The target is the uncharacterized N-acetyltransferase YitI from Bacillus subtilis.

Target sequence: MLEVKTISVEDTYEIRHRILRPHQSIEQCKYKEDHAEGSFHLGVFYDGTLISIASFSPQSQPLLTEASAYRLRGMATLEGYRDQKAGSTLIKHAEHKLAESGVQAVWCNARHHVKGYYAKLGWKELGEPFDIPGIGNHIVMYKTLRTSR

Starting antibody Fv, numbered sequentially along each chain: VH: QVQLPESGPRLVKPSETLSLTCSVSGETNPNVDNTWTWIRQHPGKGLEWIGNINDNGNTDYSPSLKTRLTISIDTSKNQFYLRLNSATAADTAVYYCARTSSLDYPDHYDVGGLDVWGQGTTVTVSS VL: DIVMTQSPLSLPVTPGEPASISCRSSQSLVDRFGENLLDWYLQKPGQSPQLLIYLASNRFSGVPDRFSGSGSGTYFTLKISRVEAEDVGVYYCMQNYQLPPTFGQGTKVEIK

All structures and binding effects here are computational predictions, with no experimental measurements behind them.

The first design, heavy-chain D33→S + heavy-chain Y105→D, is predicted to be harmful. It removes a charge from CDR-H1 and trades an aromatic ring for a charge in CDR-H3. Neither it nor the starting antibody has a reliably modelled position on the target, so contacts cannot explain the decline.

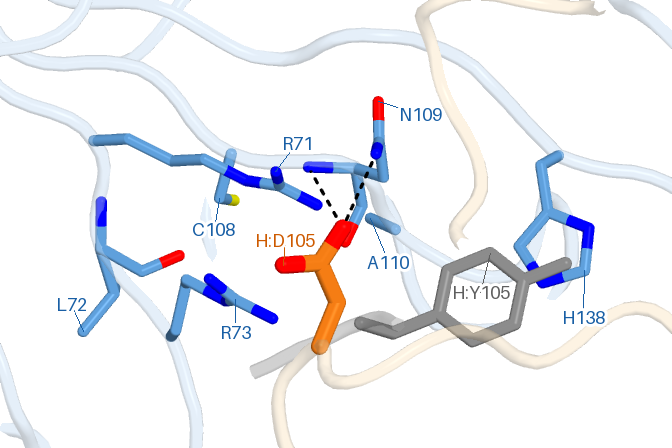
Heavy-chain Y105→D near target R73, N109 and H138, with old side chains in gray, new ones in orange and target residues in blue. Throughout, dashed lines are the polar contacts of just the one model drawn; the text counts only contacts that most of the models share.

Heavy-chain P106→I + heavy-chain D107→E + light-chain S61→E is also predicted to be damaging relative to the start. CDR-H3 loses a rigid proline and gains a longer acidic side chain, while CDR-L2 picks up a negative charge. The binding arrangement remains uncertain.

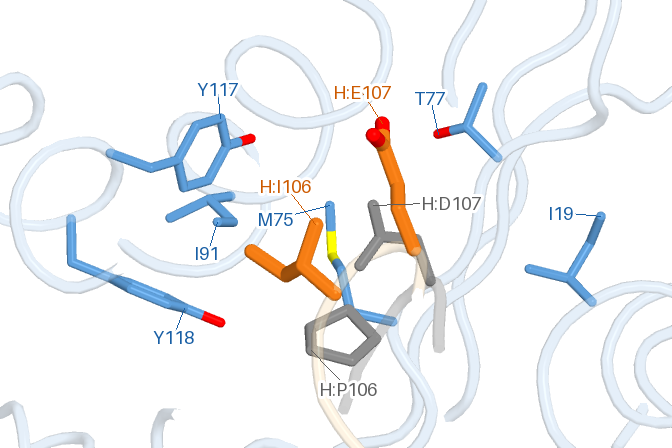
Heavy-chain P106→I + D107→E near target M75, T77 and Y118, with the old binder overlaid on the new pose.

For heavy-chain N58→D + heavy-chain Y105→W + light-chain R32→K, the predicted effect is harmful. These replacements are fairly conservative, adding an acid, enlarging a ring and swapping one positive side chain for another. There is still no dependable interface in which to look for a cause.

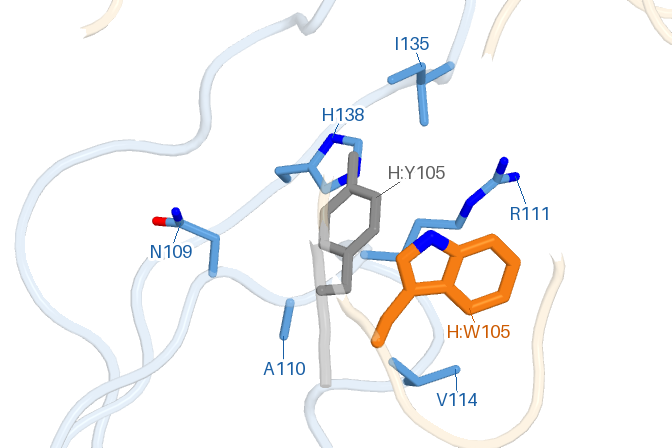
Heavy-chain Y105→W near target N109, R111, I135 and H138.

Heavy-chain S101→Y + light-chain R32→M + light-chain F60→I is predicted to be tolerated, performing about as well as the start. With neither antibody convincingly placed, that says little about what these positions need. The starting sequence remains the best design so far.

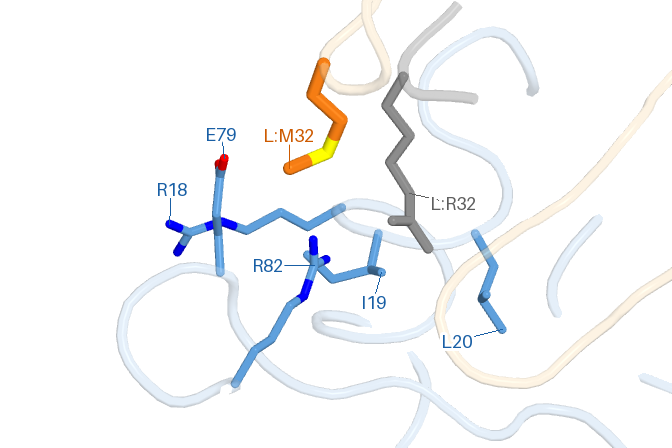
Light-chain R32→M near target R18, E79 and R82.

Combining heavy-chain N29→Y + heavy-chain D33→Y + light-chain Y97→W is predicted to be damaging. Large aromatic rings can bury plenty of surface when they meet a matching site, but adding them to CDR-H1 and CDR-L3 produces no well-defined complex here.

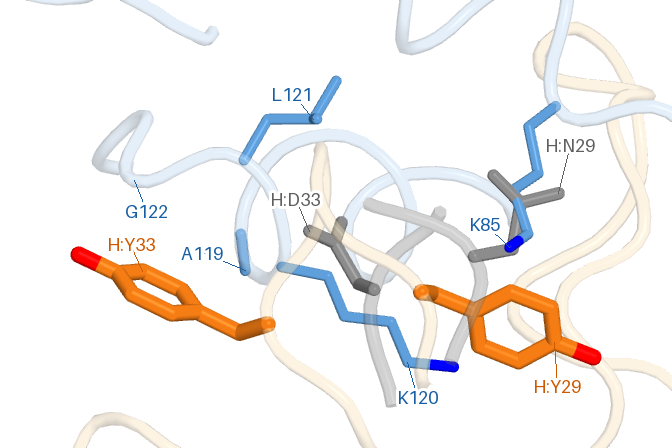
Heavy-chain N29→Y + D33→Y near target K85, K120 and L121, with the old binder overlaid on the new pose.

Heavy-chain N58→E + heavy-chain L103→F is predicted to be harmful compared with the start. CDR-H2 gains an acid and CDR-H3 a bulkier hydrophobic group. The placement stays unresolved, leaving no basis for blaming either replacement.

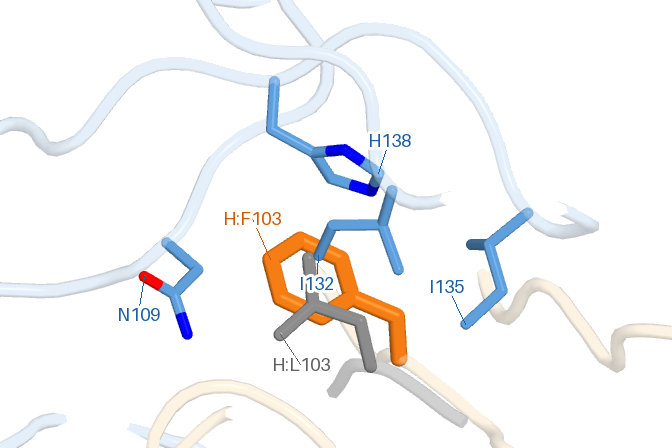
Heavy-chain L103→F near target N109, I132, I135 and H138.

Heavy-chain L103→A + heavy-chain D107→N is predicted to be strongly advantageous. For the first time, the antibody settles into a credible position. Heavy-chain N107 forms a backbone-to-backbone hydrogen bond with target M75, bonds to the backbone of target T77 and rests against target R82. Heavy-chain A103 only grazes target I135 and H138.

Asparagine is about the size of aspartate, but it is neutral and its side chain can donate hydrogen bonds, which may suit this stretch of target backbone. The contacts point toward N107, though the two replacements are not tested separately. This becomes the best design so far.

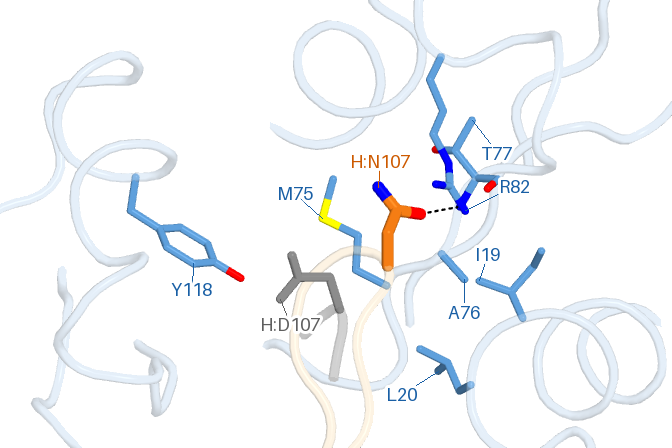
Heavy-chain D107→N near target M75, A76, T77 and R82.

On that background, heavy-chain S101→L + heavy-chain D115→Y + light-chain Y54→R is predicted to be helpful. In CDR-H3, S101 only brushed target I135, whereas leucine packs against target I132 and P133. Heavy-chain Y115 likewise lies against P133, which the aspartate hardly reached. The light-chain framework residue 54 exchanges packing on target G134 and I135 for a hydrogen bond to the G134 backbone.

This target loop offers nonpolar side chains and accessible backbone, so hydrophobic cover plus a hydrogen-bond donor is a plausible match. Elsewhere, heavy-chain Y109 gains a hydrogen bond to target R21, while heavy-chain D104 loses its salt bridge to that arginine. All three replacements are carried forward.

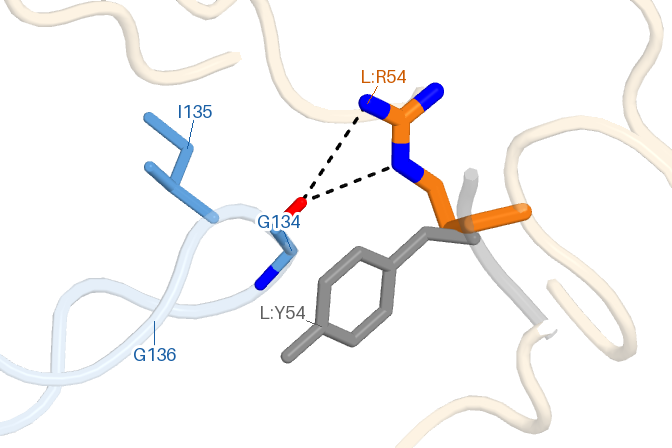
Light-chain Y54→R beside target G134, I135 and G136.

Heavy-chain N31→S + heavy-chain A103→L is predicted to be advantageous, and both replacements are kept. At CDR-H1 position 31, serine preserves the backbone hydrogen bonds to target R71 and N109 and the packing on target W107. It gives up a hydrogen bond to target Q59 and makes a new one to N109, perhaps because a shorter side chain fits better against these strands.

The restored leucine packs on target N109 and H138, where alanine made only glancing contact. Its return suggests that the earlier jump did not require alanine at position 103.

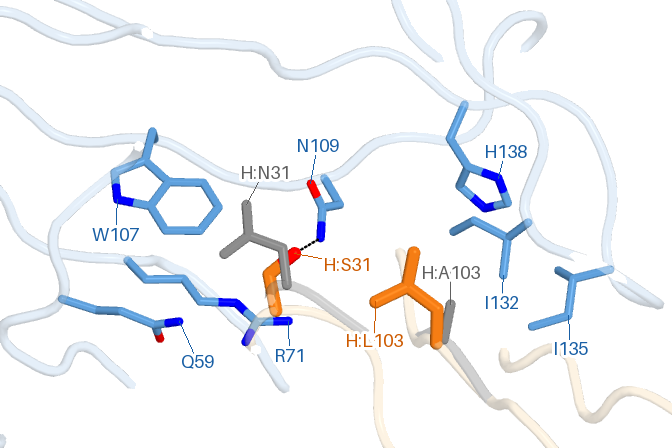
Heavy-chain N31→S + A103→L near target R71, W107, N109 and H138.

The predicted effect of heavy-chain P30→D + heavy-chain D110→N + light-chain D31→S is helpful. The direct contacts do not readily explain why. Heavy-chain D30 stays at the fringe, near target K32, Q59 and R71, and light-chain S31 packs on target H23 as the aspartate did. Heavy-chain N110 keeps its contact with target I135 but loses a salt bridge to target R111.

Nearby adjustments may matter. Heavy-chain H108 now packs on R111, and light-chain R32 moves its hydrogen bond from the backbone of target I19 to that of R18, trading closeness to the like-charged target R82 for closeness to R18. This is the new best design so far.

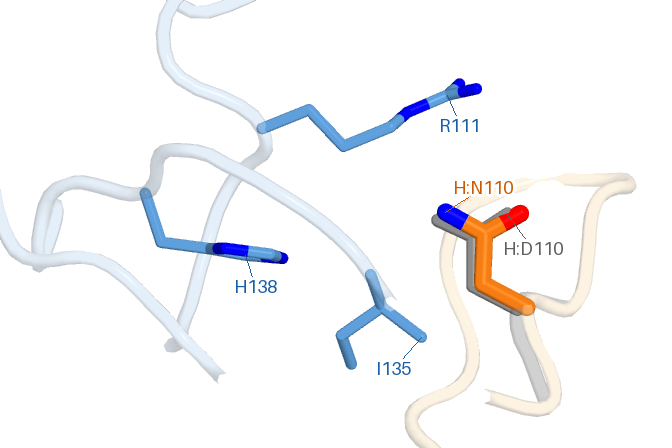
Heavy-chain D110→N near target R111, I135 and H138.

Heavy-chain D104→Y + heavy-chain Y109→H + light-chain F60→H is predicted to be severely damaging, and the model can no longer place the antibody with confidence. Heavy-chain D104 had a salt bridge to target R73 and a hydrogen bond to the backbone of target G74. Heavy-chain Y109 lay against target L20, R21 and Q24 and bonded to R21, while light-chain F60 covered target P133 and G134. Tyrosine cannot supply the aspartate's charge, and histidine offers less hydrophobic surface than either ring it replaces, so any of these could contribute.

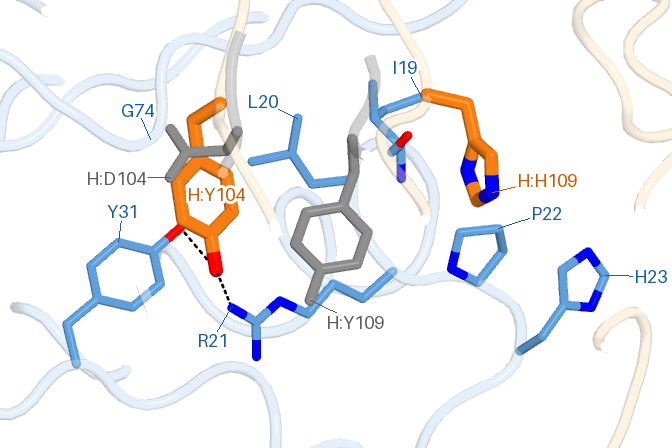
Heavy-chain D104→Y + Y109→H near target L20, R21, Y31 and G74.

Heavy-chain S102→L + heavy-chain N110→W + light-chain F60→L is predicted to be very harmful. Heavy-chain L102 gains packing on target R21 and Q24, and W110 contacts target I135 just as asparagine did. However, light-chain L60 loses the contact with target P133 and scarcely reaches G134. Heavy-chain V32 and L101 also come away from target I132, although heavy-chain L103 moves onto it. The added bulk and the missing ring may together upset the fit around this loop.

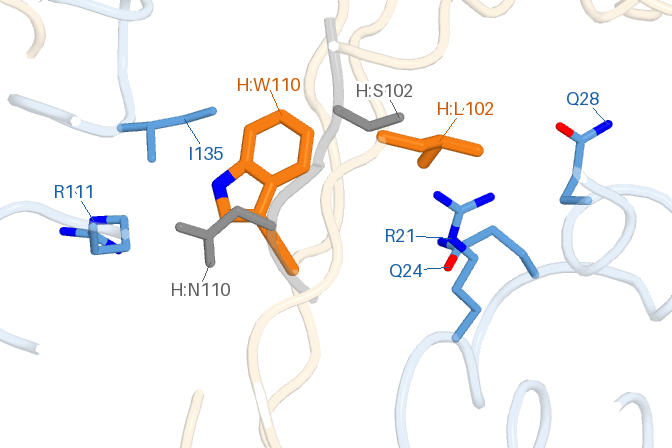
Heavy-chain S102→L + N110→W near target R21, Q24, R111 and I135.

With heavy-chain D104→Y + heavy-chain H108→E, the predicted effect is again severely damaging. The defined interface disappears, including the D104 salt bridge to target R73 and the H108 packing on target R111. A glutamate might seem a natural partner for R111, but it does not rescue this design. Both designs carrying Y104 lose their placement, which suggests that the small acid matters, though it is never replaced alone.

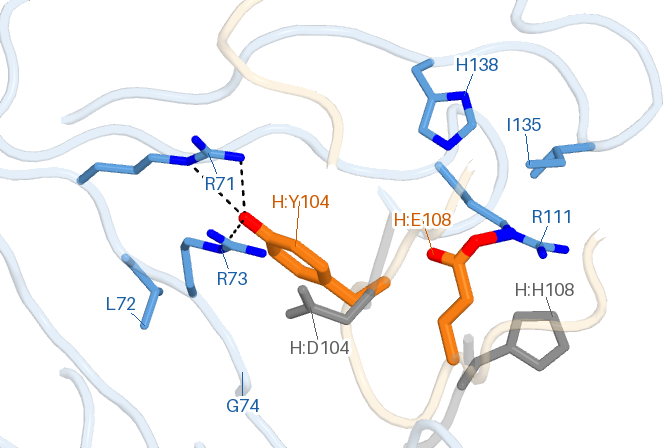
Heavy-chain D104→Y + H108→E near target R73, G74 and R111.

Enlarging two CDR-H1 residues, heavy-chain S31→F + heavy-chain V32→L, is predicted to be harmful. Phenylalanine packs on target W107, N109 and F130 and retains the backbone bond to target R71, but the hydrogen bonds to N109 are gone. Leucine touches target I132 as valine did. The extra nonpolar contact apparently does not make up for the lost polar fit.

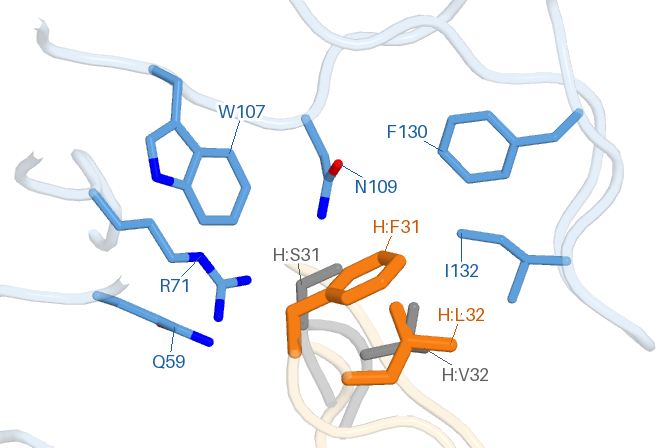
Heavy-chain S31→F + V32→L near target W107, N109, F130 and I132.

Heavy-chain S31→N + heavy-chain N54→G is predicted to be damaging. Asparagine at 31 keeps the backbone bonds but lacks serine's additional hydrogen bond to target N109, consistent with the earlier gain when serine came in. In CDR-H2, glycine has no side chain to maintain the hydrogen bond to target Q28. Heavy-chain Y109 also loses its bond to target R21, so the cost may be spread over several sites.

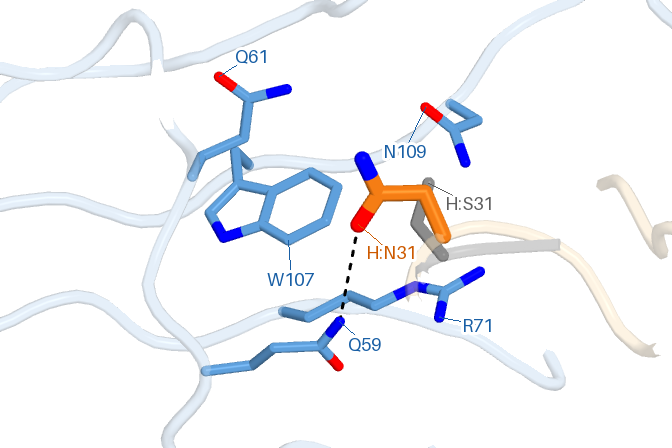
Heavy-chain S31→N near target Q59, R71, W107 and N109.

The pair heavy-chain N107→K + light-chain R32→K is predicted to be harmful. Light-chain K32 reproduces the arginine's contacts, including its salt bridge to target E79. Heavy-chain K107, by contrast, loses the hydrogen bonds to target M75 and T77 and puts a positive charge beside target R82. The neighboring heavy-chain P106 also leaves M75. Position 107 is therefore the likelier source of the decline.

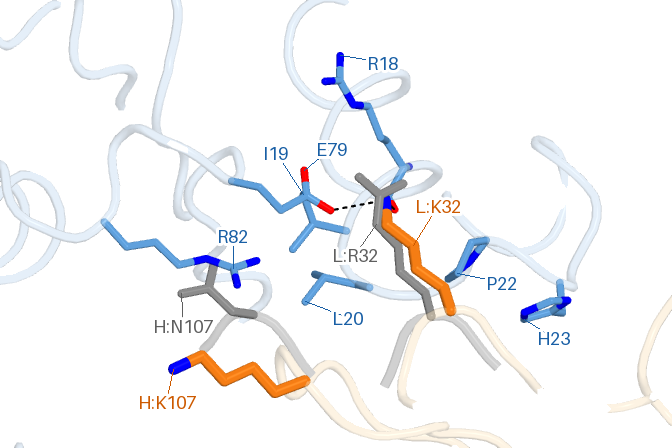
Heavy-chain N107→K + light-chain R32→K near target R18, P22, E79 and R82.

Heavy-chain N54→S + light-chain R32→G + light-chain N96→H is predicted to be strongly damaging. Light-chain G32 gives up the salt bridge to target E79, the packing on target P22 and the hydrogen bonds to target R18 and H23, leaving only a faint contact with H23. Heavy-chain S54 no longer bonds to target Q28, and light-chain H96 is as peripheral as the asparagine was. Losing the long basic side chain is a plausible main cause, but heavy-chain D104 also loses its bond to target G74.

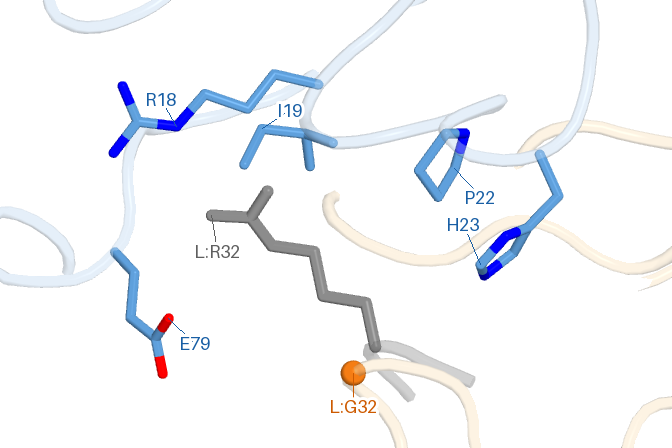
Light-chain R32→G near target R18, P22, H23 and E79.

The best design overall carries heavy-chain P30→D + N31→S + S101→L + D107→N + D110→N + D115→Y and light-chain D31→S + Y54→R, with heavy-chain L103 back to its original identity. It is predicted to be far better than the start, with a confidently modelled interface.

Final sequence: VH: QVQLPESGPRLVKPSETLSLTCSVSGETNDSVDNTWTWIRQHPGKGLEWIGNINDNGNTDYSPSLKTRLTISIDTSKNQFYLRLNSATAADTAVYYCARTLSLDYPNHYNVGGLYVWGQGTTVTVSS VL: DIVMTQSPLSLPVTPGEPASISCRSSQSLVSRFGENLLDWYLQKPGQSPQLLIRLASNRFSGVPDRFSGSGSGTYFTLKISRVEAEDVGVYYCMQNYQLPPTFGQGTKVEIK

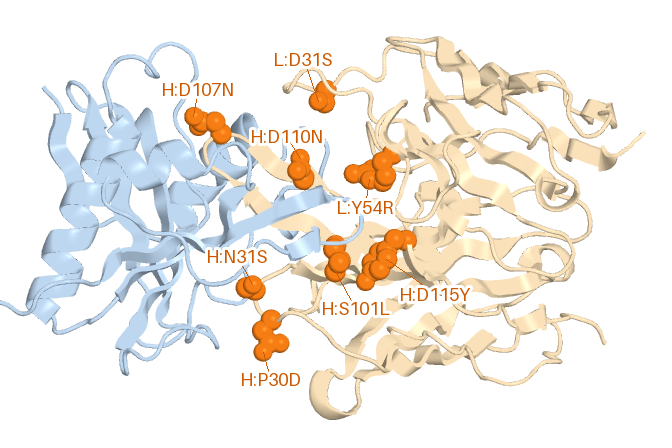
The final complex, with the target in pale blue, the binder in pale orange and side chains that differ from the start as orange spheres.

Against YitI, the predictions favor a heavy-chain CDR-H3 that combines precise polar contacts with nonpolar packing. Its key residues appear to be a neutral asparagine at 107 for the target backbone at M75 and T77, an aspartate at 104 for target R73 and G74, and a tyrosine at 109 against target L20, R21 and Q24. In the final model, heavy-chain Y105 also meets target R111 and H138, P106 rests on target M75 and Y118, and D33 in CDR-H1 pairs with target R21 and R73.

The target loop from I132 to I135 appears to prefer hydrophobic cover from heavy-chain L101 and Y115 and light-chain F60, with light-chain R54 bonding to its backbone. The predictions also favor a small hydroxyl at heavy-chain 31 for target N109, an amide at heavy-chain 54 for target Q28, and a long positive side chain at light-chain 32 for target E79.

They argue against a charge at heavy-chain 107, a ring at heavy-chain 104, added bulk at heavy-chain 31, 102 or 110, and shrinking heavy-chain 54 or light-chain 32 and 60. Because every design changes several residues at once, these preferences are inferences from combinations.